# Editing a nanobody against an archaeal RelE/ParE toxin

The surface this nanobody covers takes in helices, a connecting loop and a neighbouring strand, with charged side chains scattered among greasy ones. It belongs to an archaeal RelE/ParE family toxin from a type II toxin-antitoxin system. Every structure and outcome here is computed, with no binding measurements behind it.

Target: MTFTVTLASQPRKFIKKLSEPNLARVFKKLDALSSNPLPKGAKIVEGRREKTYRVRAGDIRILYTVFWEEKVVLISIIDRRPTAYR

Starting nanobody: QVQLQESGGGLVAAGGSLRLSCAASGNVDSILITGWYRQAPGKERELVASINVEDVTYYADSVKGRFTISRDNAKNTVYLAMASLKPEDTAVYYCAARVLIPLGPDGWVRNPNPYWGQGTQVTVSS

A model of the two together, with the target as the first chain:
Amino acid sequence: MTFTVTLASQPRKFIKKLSEPNLARVFKKLDALSSNPLPKGAKIVEGRREKTYRVRAGDIRILYTVFWEEKVVLISIIDRRPTAYR
Amino acid sequence: QVQLQESGGGLVAAGGSLRLSCAASGNVDSILITGWYRQAPGKERELVASINVEDVTYYADSVKGRFTISRDNAKNTVYLAMASLKPEDTAVYYCAARVLIPLGPDGWVRNPNPYWGQGTQVTVSS
Repeated sequence: MTFTVTLASQPRKFIKKLSEPNLARVFKKLDALSSNPLPKGAKIVEGRREKTYRVRAGDIRILYTVFWEEKVVLISIIDRRPTAYR
Repeated sequence: QVQLQESGGGLVAAGGSLRLSCAASGNVDSILITGWYRQAPGKERELVASINVEDVTYYADSVKGRFTISRDNAKNTVYLAMASLKPEDTAVYYCAARVLIPLGPDGWVRNPNPYWGQGTQVTVSS
């Protein structure tokens, strides 16, 4: 029922750069993944070695893999959508 | 576990200044962001200012230019310097911290709820 959400190195570093209210949005999304790793709006990210899903918290995307037997959600990437002009 | 202790509140005349302190103890290396919140009687608690581990700050519009948040890493203390105080700044001020808990060198787990201090009263008289 409840999954452990873990963060790899890049997501941990990215989160350290966030202030409120963006940090609250990300944590709310991660808490939701703990309850349901495949929420409505989750999309498969193609071209990755492991099956990878993507969800969004505003303009922040969160990429993750689900280890169903271990009940772990591993967050592999958190970043903002790139803007070509910034 | 993280414990937060506020100090520095009190009574001050309008136009005056106060500095609040939030001393953290326990697993302080797990702290991502520390914030000051306030709650006036009959109102919801509101975020006033925050500072993360990379010194990125946030201020509510109502306090911009008057309040300054800062951090002393050696003392594990976050400060809120309040200047040009107004009666509407009267509230209980709370310190809160959000944390990540390490599992090992490559993994971290978040705590879904922030840690809160007990609060310190700030009263601004006209």

Numbering is sequential along each chain, not an antibody scheme. Edits are always in the binder, and each mutant is compared with the parent sequence, the best design so far.

## Leu32 to Asp, Arg98 to Phe

Q: Leu32 in CDR1 rests on the target's Ile15, Lys16, Leu23 and Phe27. Arg98 in CDR3 salt-bridges target Glu20 and touches Phe27. Are these edits harmful or helpful?

A: Very harmful, the prediction says, and no reliable pose emerges. Putting a charge in a greasy patch and removing a salt bridge could each be costly.

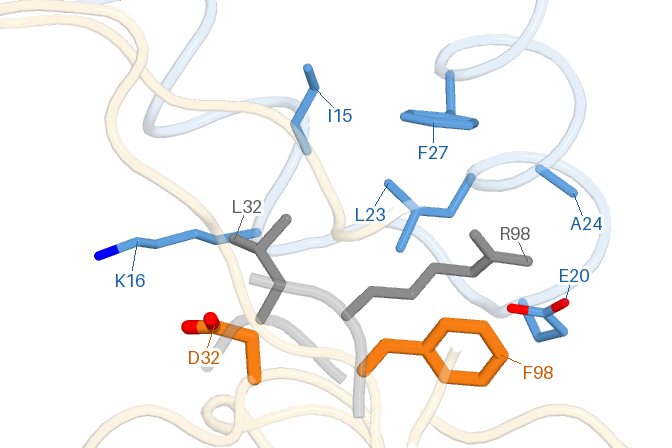
Leu32 to Asp and Arg98 to Phe near Ile15, Glu20 and Phe27, with old side chains gray, new ones orange and target residues blue. Dashes in these pictures mark polar contacts in a single prediction; the text goes by what most predictions agree on, which may be fewer bonds.

## Asn52 to Tyr, Arg110 to Gly

Q: Asn52 in CDR2 hydrogen-bonds to the target backbone at Lys16, Lys17 and Leu18. Arg110 in CDR3 covers target Phe27 and Leu30 and pairs with Asp31. Would you expect these edits to loosen the hold?

A: Yes, the predicted hold loosens sharply, leaving the placement uncertain. Tyrosine probably cannot copy the amide's bonds, and glycine has no side chain to pack.

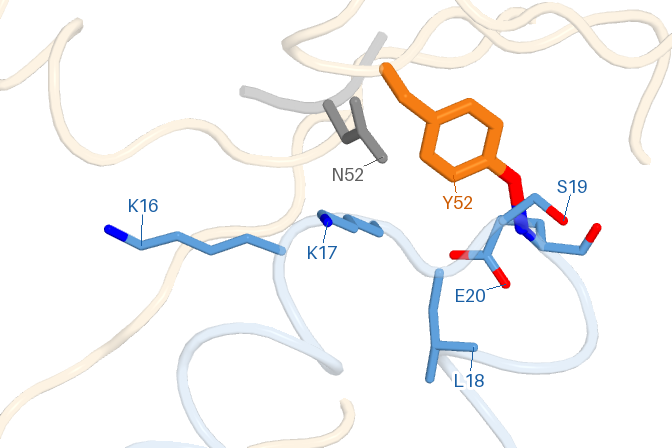
Asn52 to Tyr beside target Lys16, Lys17 and Leu18.

## Ile33 to Tyr, Asn52 to Arg

Q: Ile33 in CDR1 lies against target Ser19, Glu20 and Leu23, while Asn52 holds the nearby backbone. Would the edited complex be more or less stable?

A: Much less stable, as modelled, with no convincing pose. Both larger side chains may crowd the target's loop.

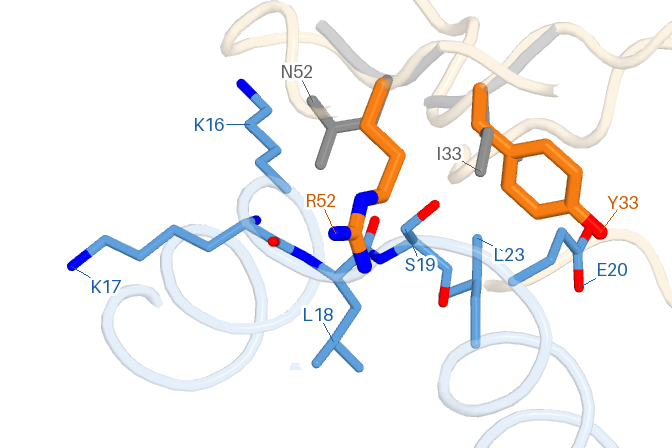
Ile33 to Tyr and Asn52 to Arg, laid onto the parent's pose near target Lys16, Glu20 and Leu23.

## Leu32 to Val, Asn52 to His

Q: Leu32 meets the target's greasy patch and Asn52 its backbone. Would these chemically mild edits make binding worse or better?

A: Far worse, by prediction, and the docking is unclear. Valine may fall short, or histidine's ring may misalign the hydrogen bonds.

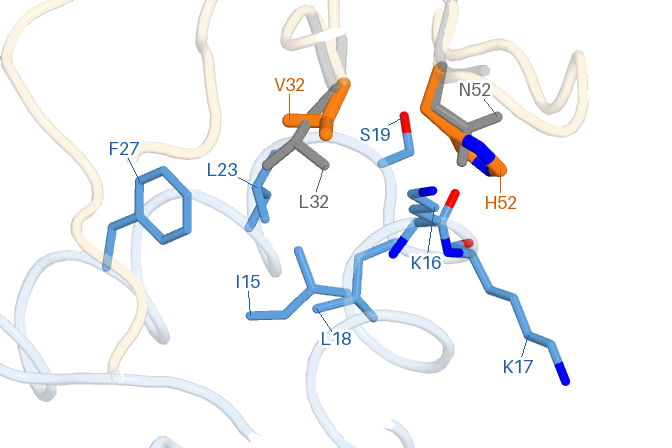
Leu32 to Val and Asn52 to His, laid onto the parent's pose near target Ile15, Lys17 and Phe27.

## Leu100 to Phe, Asp106 to Asn

Q: In CDR3, Leu100 grazes target Leu7, Arg12, Ile15 and Phe27, and Asp106 brushes Leu7, Ala8 and Ser9. Do these edits harm or help?

A: They are predicted to harm, and no dependable pose results. Such light original contacts do not explain the loss.

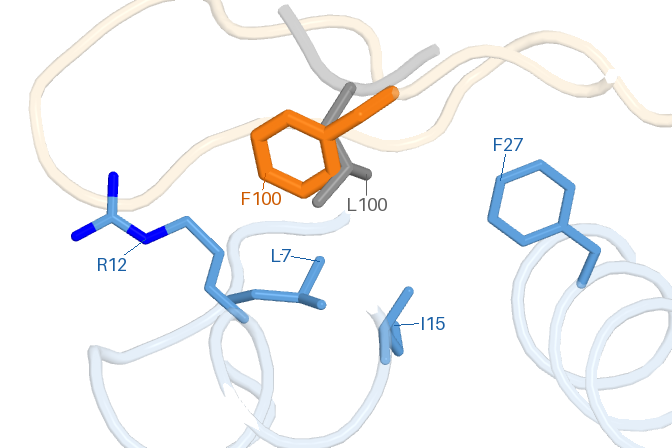
Leu100 to Phe among target Leu7, Arg12, Ile15 and Phe27.

## Asn52 to Thr, Arg98 to Pro

Q: Asn52 bonds to the target's backbone and Arg98 to its Glu20. Should we expect a looser hold?

A: Yes, the modelled hold loosens and the pose is unresolved. Threonine has less reach, while proline removes the charge and may distort CDR3.

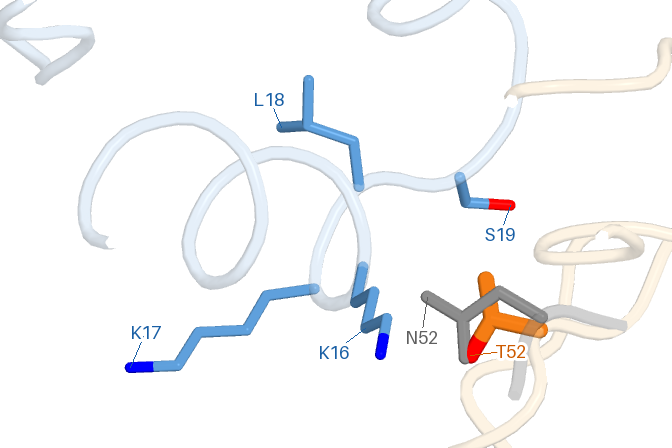
Asn52 to Thr, laid onto the parent's pose beside target Lys16, Lys17 and Leu18.

## Asn52 to Tyr, Arg98 to Tyr

Q: With tyrosines replacing those same partners of the target's backbone and Glu20, is the complex more or less stable?

A: Much less stable in the calculation, without a trustworthy pose. A ring's hydroxyl likely substitutes poorly for a compact amide or a positive charge.

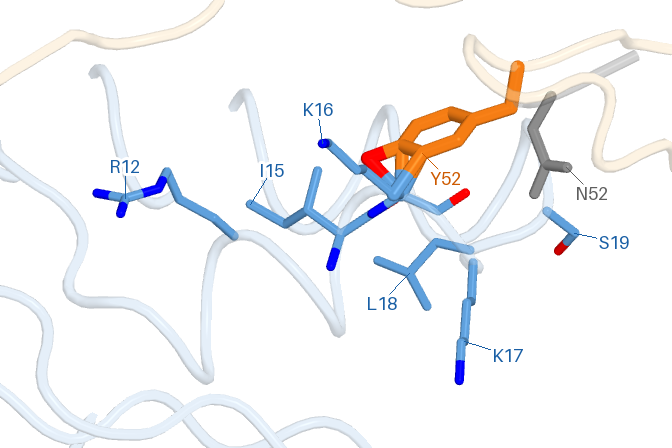
Asn52 to Tyr near target Ile15, Lys16, Lys17 and Leu18.

## Ser50 to Met, Glu54 to Pro

Q: In CDR2, Ser50 just reaches target Glu20, and Glu54 leans on Lys17. Would this mutant bind worse or better?

A: Predicted binding is far worse, with no settled placement. Methionine may lack room, or proline may bend the loop carrying Asn52.

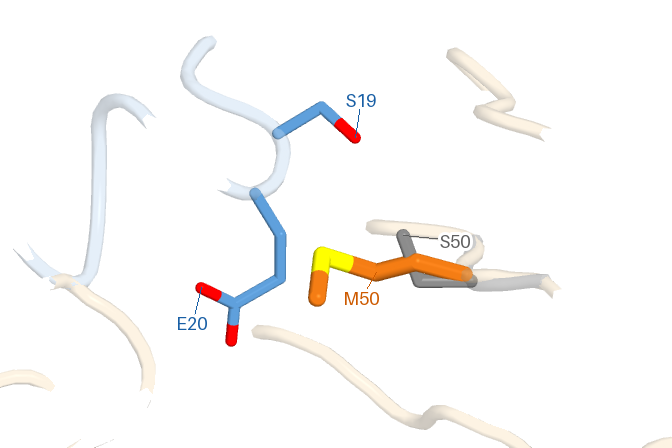
Ser50 to Met, laid onto the parent's pose by target Ser19 and Glu20.

## Ser50 to Arg, Asp106 to Thr

Q: Ser50 sits by target Glu20, and Asp106 skims Leu7 through Ser9. Is this pair harmful or helpful?

A: Strongly harmful, as computed, and the pose is uncertain. Arginine complements the glutamate's charge but may be too big, and losing the aspartate may also matter.

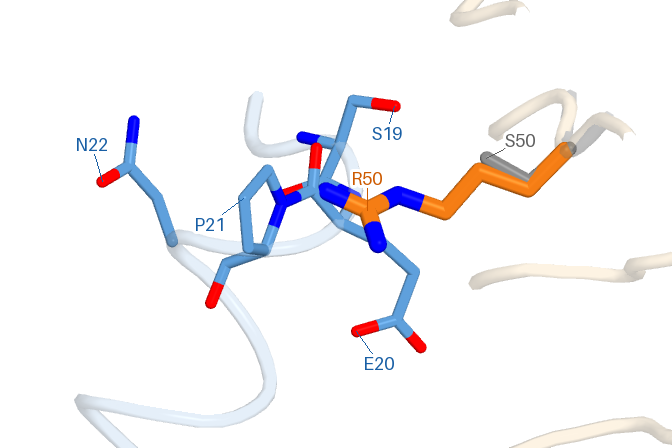
Ser50 to Arg, laid onto the parent's pose near target Ser19, Glu20 and Pro21.

## Gly107 to Lys

Q: Gly107 in CDR3 makes only glancing contact with target Leu7. Would you expect lysine to loosen the hold?

A: No, the predicted hold tightens greatly, and this becomes the parent sequence. Lysine only brushes target Leu7 and Leu74, but hydrogen bonds appear from binder Tyr37 to Glu20 and binder Asp106 to Ser9. Replacing flexible glycine may steady the loop.

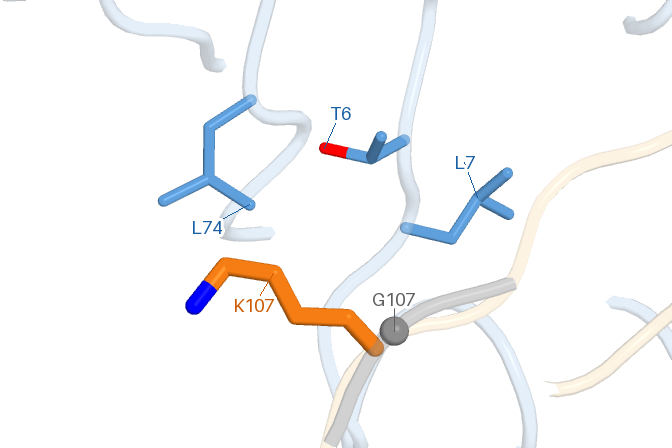
Gly107 to Lys near target Thr6, Leu7 and Leu74.

## Lys107 to Thr, Arg110 to Met

Q: Lys107 skims the target's strands, while Arg110 covers Phe27 and Leu30 and salt-bridges Asp31. Would these edits make the complex more or less stable?

A: More stable, the model suggests, so both carry forward. Thr107 meets target Thr6. Met110 loses the salt bridge but keeps the packing and bonds backbone to backbone with target Val5, so CDR3 may sit closer along the strand.

Elsewhere, binder Tyr58, Leu100 and Pro112 settle against Glu20, Leu7 and Asp31 respectively, while the Tyr37 bond disappears.

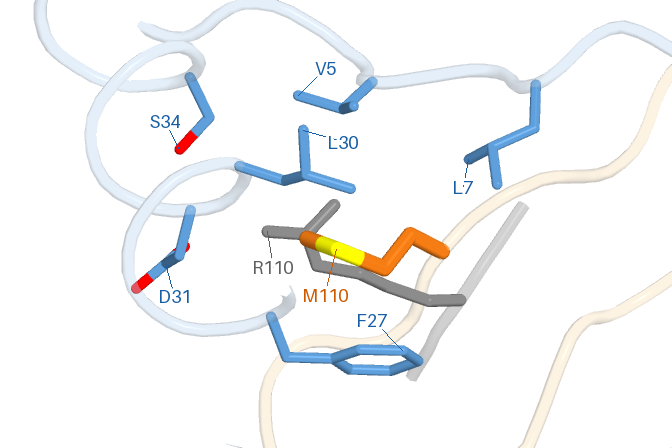
Arg110 to Met among target Val5, Phe27, Leu30 and Asp31.

## Glu54 to Asp, Pro112 to Val

Q: Glu54 rests against target Lys17, and Pro112 in CDR3 against Asp31. Would these edits worsen or improve binding?

A: They worsen predicted binding considerably. The shorter Asp54 only grazes Lys16 and Lys17. Val112 still meets Asp31, but binder Leu100 slips off Leu7, perhaps because proline was bracing CDR3.

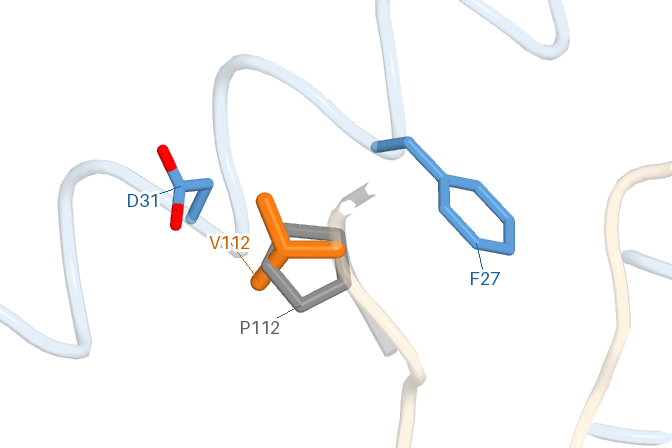
Pro112 to Val beside target Phe27 and Asp31.

## Ile33 to Val

Q: Ile33 touches target Ser19, Glu20 and Leu23. Is trimming it harmful or helpful?

A: Neither; the prediction is roughly neutral, and the parent keeps isoleucine. Valine gives up Ser19, but binder Ser50 bonds to the Glu20 backbone and Asn52 nestles against Leu18, possibly compensating.

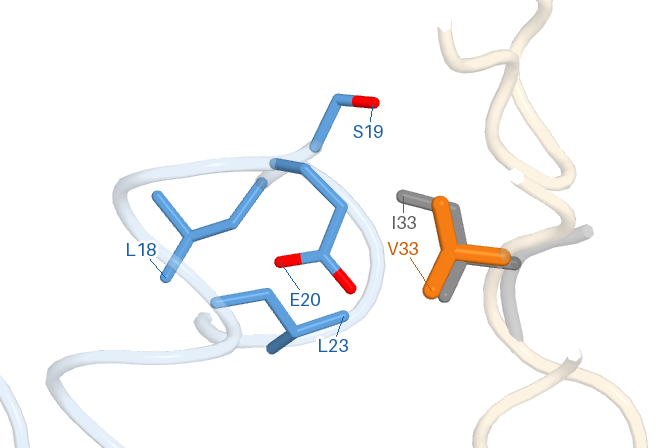
Ile33 to Val near target Ser19, Glu20 and Leu23.

## Ser50 to Tyr, Asp106 to Trp

Q: Ser50 now lies against target Glu20, and Asp106 hydrogen-bonds to Ser9. Would you expect aromatic replacements to loosen the hold?

A: Yes, substantially, in the model. Tyr50 meets Ser19 and Glu20, while Trp106 loses the Ser9 bond and merely skims Thr6 and Leu7. Binder Ile33 lets go of Ser19, Leu47 of Glu20 and Asn52 of the Leu18 backbone, suggesting that bulk pries the surfaces apart.

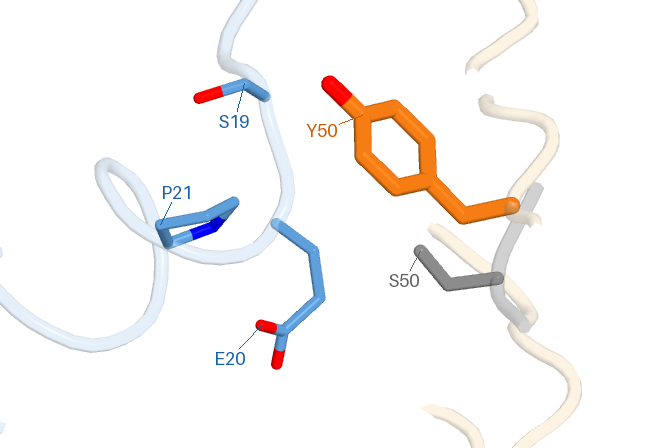
Ser50 to Tyr by target Ser19, Glu20 and Pro21.

## Val56 to Thr, Arg98 to Met

Q: Val56 in CDR2 touches target Ser19. Arg98 pairs with Glu20 and stretches over Leu23, Ala24 and Phe27. Is the mutant complex more or less stable?

A: Far less stable, by prediction. Thr56 keeps Ser19, but Met98 retains only Phe27. Binder Ile33 leaves Ser19 and Glu20, and Ser50 leaves Glu20 too. The missing salt bridge is the likelier cause, though it is not tested alone.

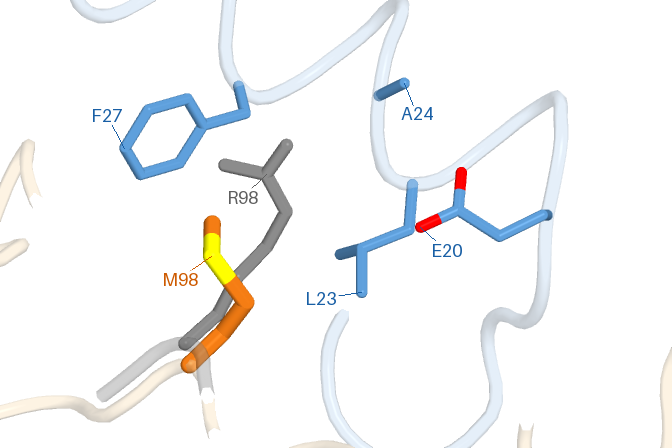
Arg98 to Met near target Glu20, Leu23, Ala24 and Phe27.

## Thr107 to Leu, Met110 to Leu

Q: Thr107 meets target Thr6. Met110 bonds to the Val5 backbone and covers Phe27, Leu30 and Asp31. Would leucines make binding worse or better?

A: Better, as computed, and both join the parent sequence. The contacts persist, and Leu110 also presses against Val5. Its branched shape may fill this greasy spot more snugly, though Leu107 could share the credit.

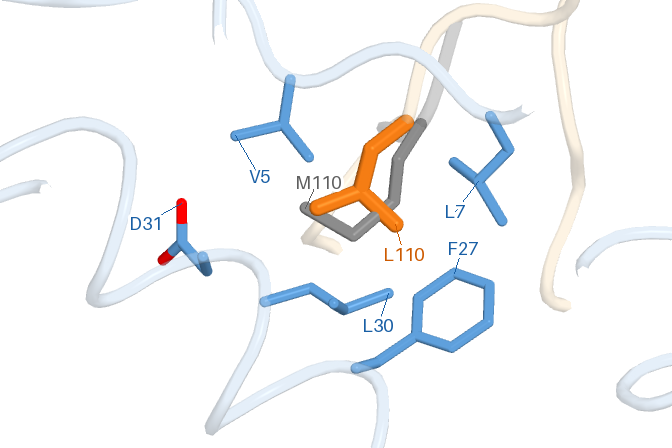
Met110 to Leu among target Val5, Phe27 and Leu30.

## Val99 to Tyr, Trp108 to Glu

Q: In CDR3, Val99 grazes target Phe27. Trp108 bonds to the Leu7 backbone and spreads over Ala8, Ser9 and Arg12. Are these edits harmful or helpful?

A: Very harmful to the modelled complex. Tyr99 still only grazes Phe27. Glu108 keeps the backbone bond, and both it and binder Asp106 salt-bridge Arg12. However, the contacts with Ala8 and Ser9 vanish, and binder Leu100 leaves Leu7. Charge pairing apparently cannot replace the broad ring.

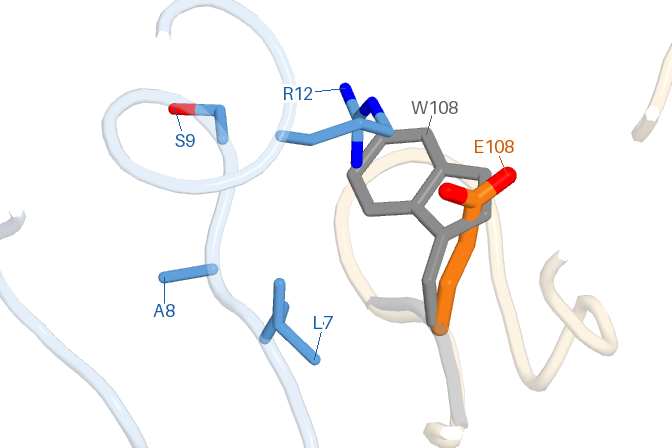
Trp108 to Glu near target Leu7, Ala8, Ser9 and Arg12.

## Leu32 to Phe, Leu110 to Arg

Q: Leu32 sits on target Ile15 and Phe27, while Leu110 engages Val5, Phe27, Leu30 and Asp31. Would you expect these edits to loosen the hold?

A: Yes, the predicted hold is much looser. Phe32 adds Lys16 and Leu23, and Arg110 regains the Asp31 salt bridge but abandons Val5. Binder Ile33 loses Ser19, and Arg98 loses Leu23 and Ala24. The ring may crowd its neighbours, or arginine may pull CDR3 off the strand.

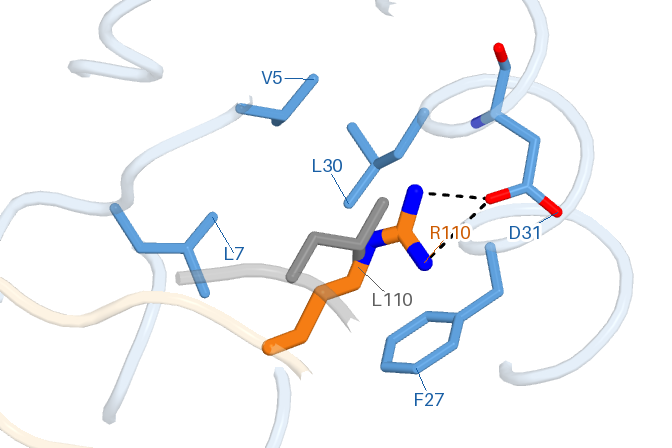
Leu110 to Arg near target Val5, Phe27, Leu30 and Asp31.

## The resulting design

The best design carries Gly107 to Leu and Arg110 to Leu. It is predicted to bind far better than the start, with a confidently modelled interface.

Final sequence: QVQLQESGGGLVAAGGSLRLSCAASGNVDSILITGWYRQAPGKERELVASINVEDVTYYADSVKGRFTISRDNAKNTVYLAMASLKPEDTAVYYCAARVLIPLGPDLWVLNPNPYWGQGTQVTVSS

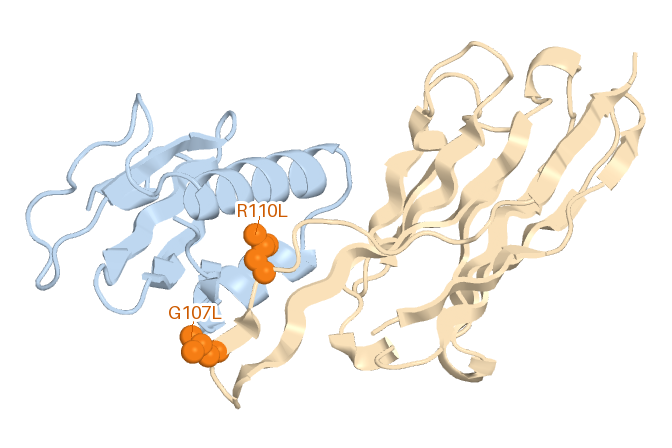
The whole final complex, with the target pale blue, the binder pale orange and the changed side chains as orange spheres.

## What this target wants

Along the target's strand, the predictions favor a CDR3 that pairs backbone to backbone, through binder Trp108 with Leu7 and Leu110 with Val5. They prefer a broad aromatic at 108 and a hydrophobic side chain at 110, even at the cost of the Asp31 salt bridge. At 107, lysine beats glycine, and threonine and leucine appear in further improvements.

Around the helices and loop, the predictions favor binder Leu32 against Ile15 and Phe27, isoleucine or valine at 33, Asn52 on the Lys16 to Leu18 backbone, and Arg98 paired with Glu20. Binder Glu54, Leu100, Asp106 and Pro112 also look worth keeping.

They disfavor bulk at binder position 50, replacing Asn52 or Arg98, and trading close packing for salt bridges. These cautions come from paired edits, so each position's share remains an inference.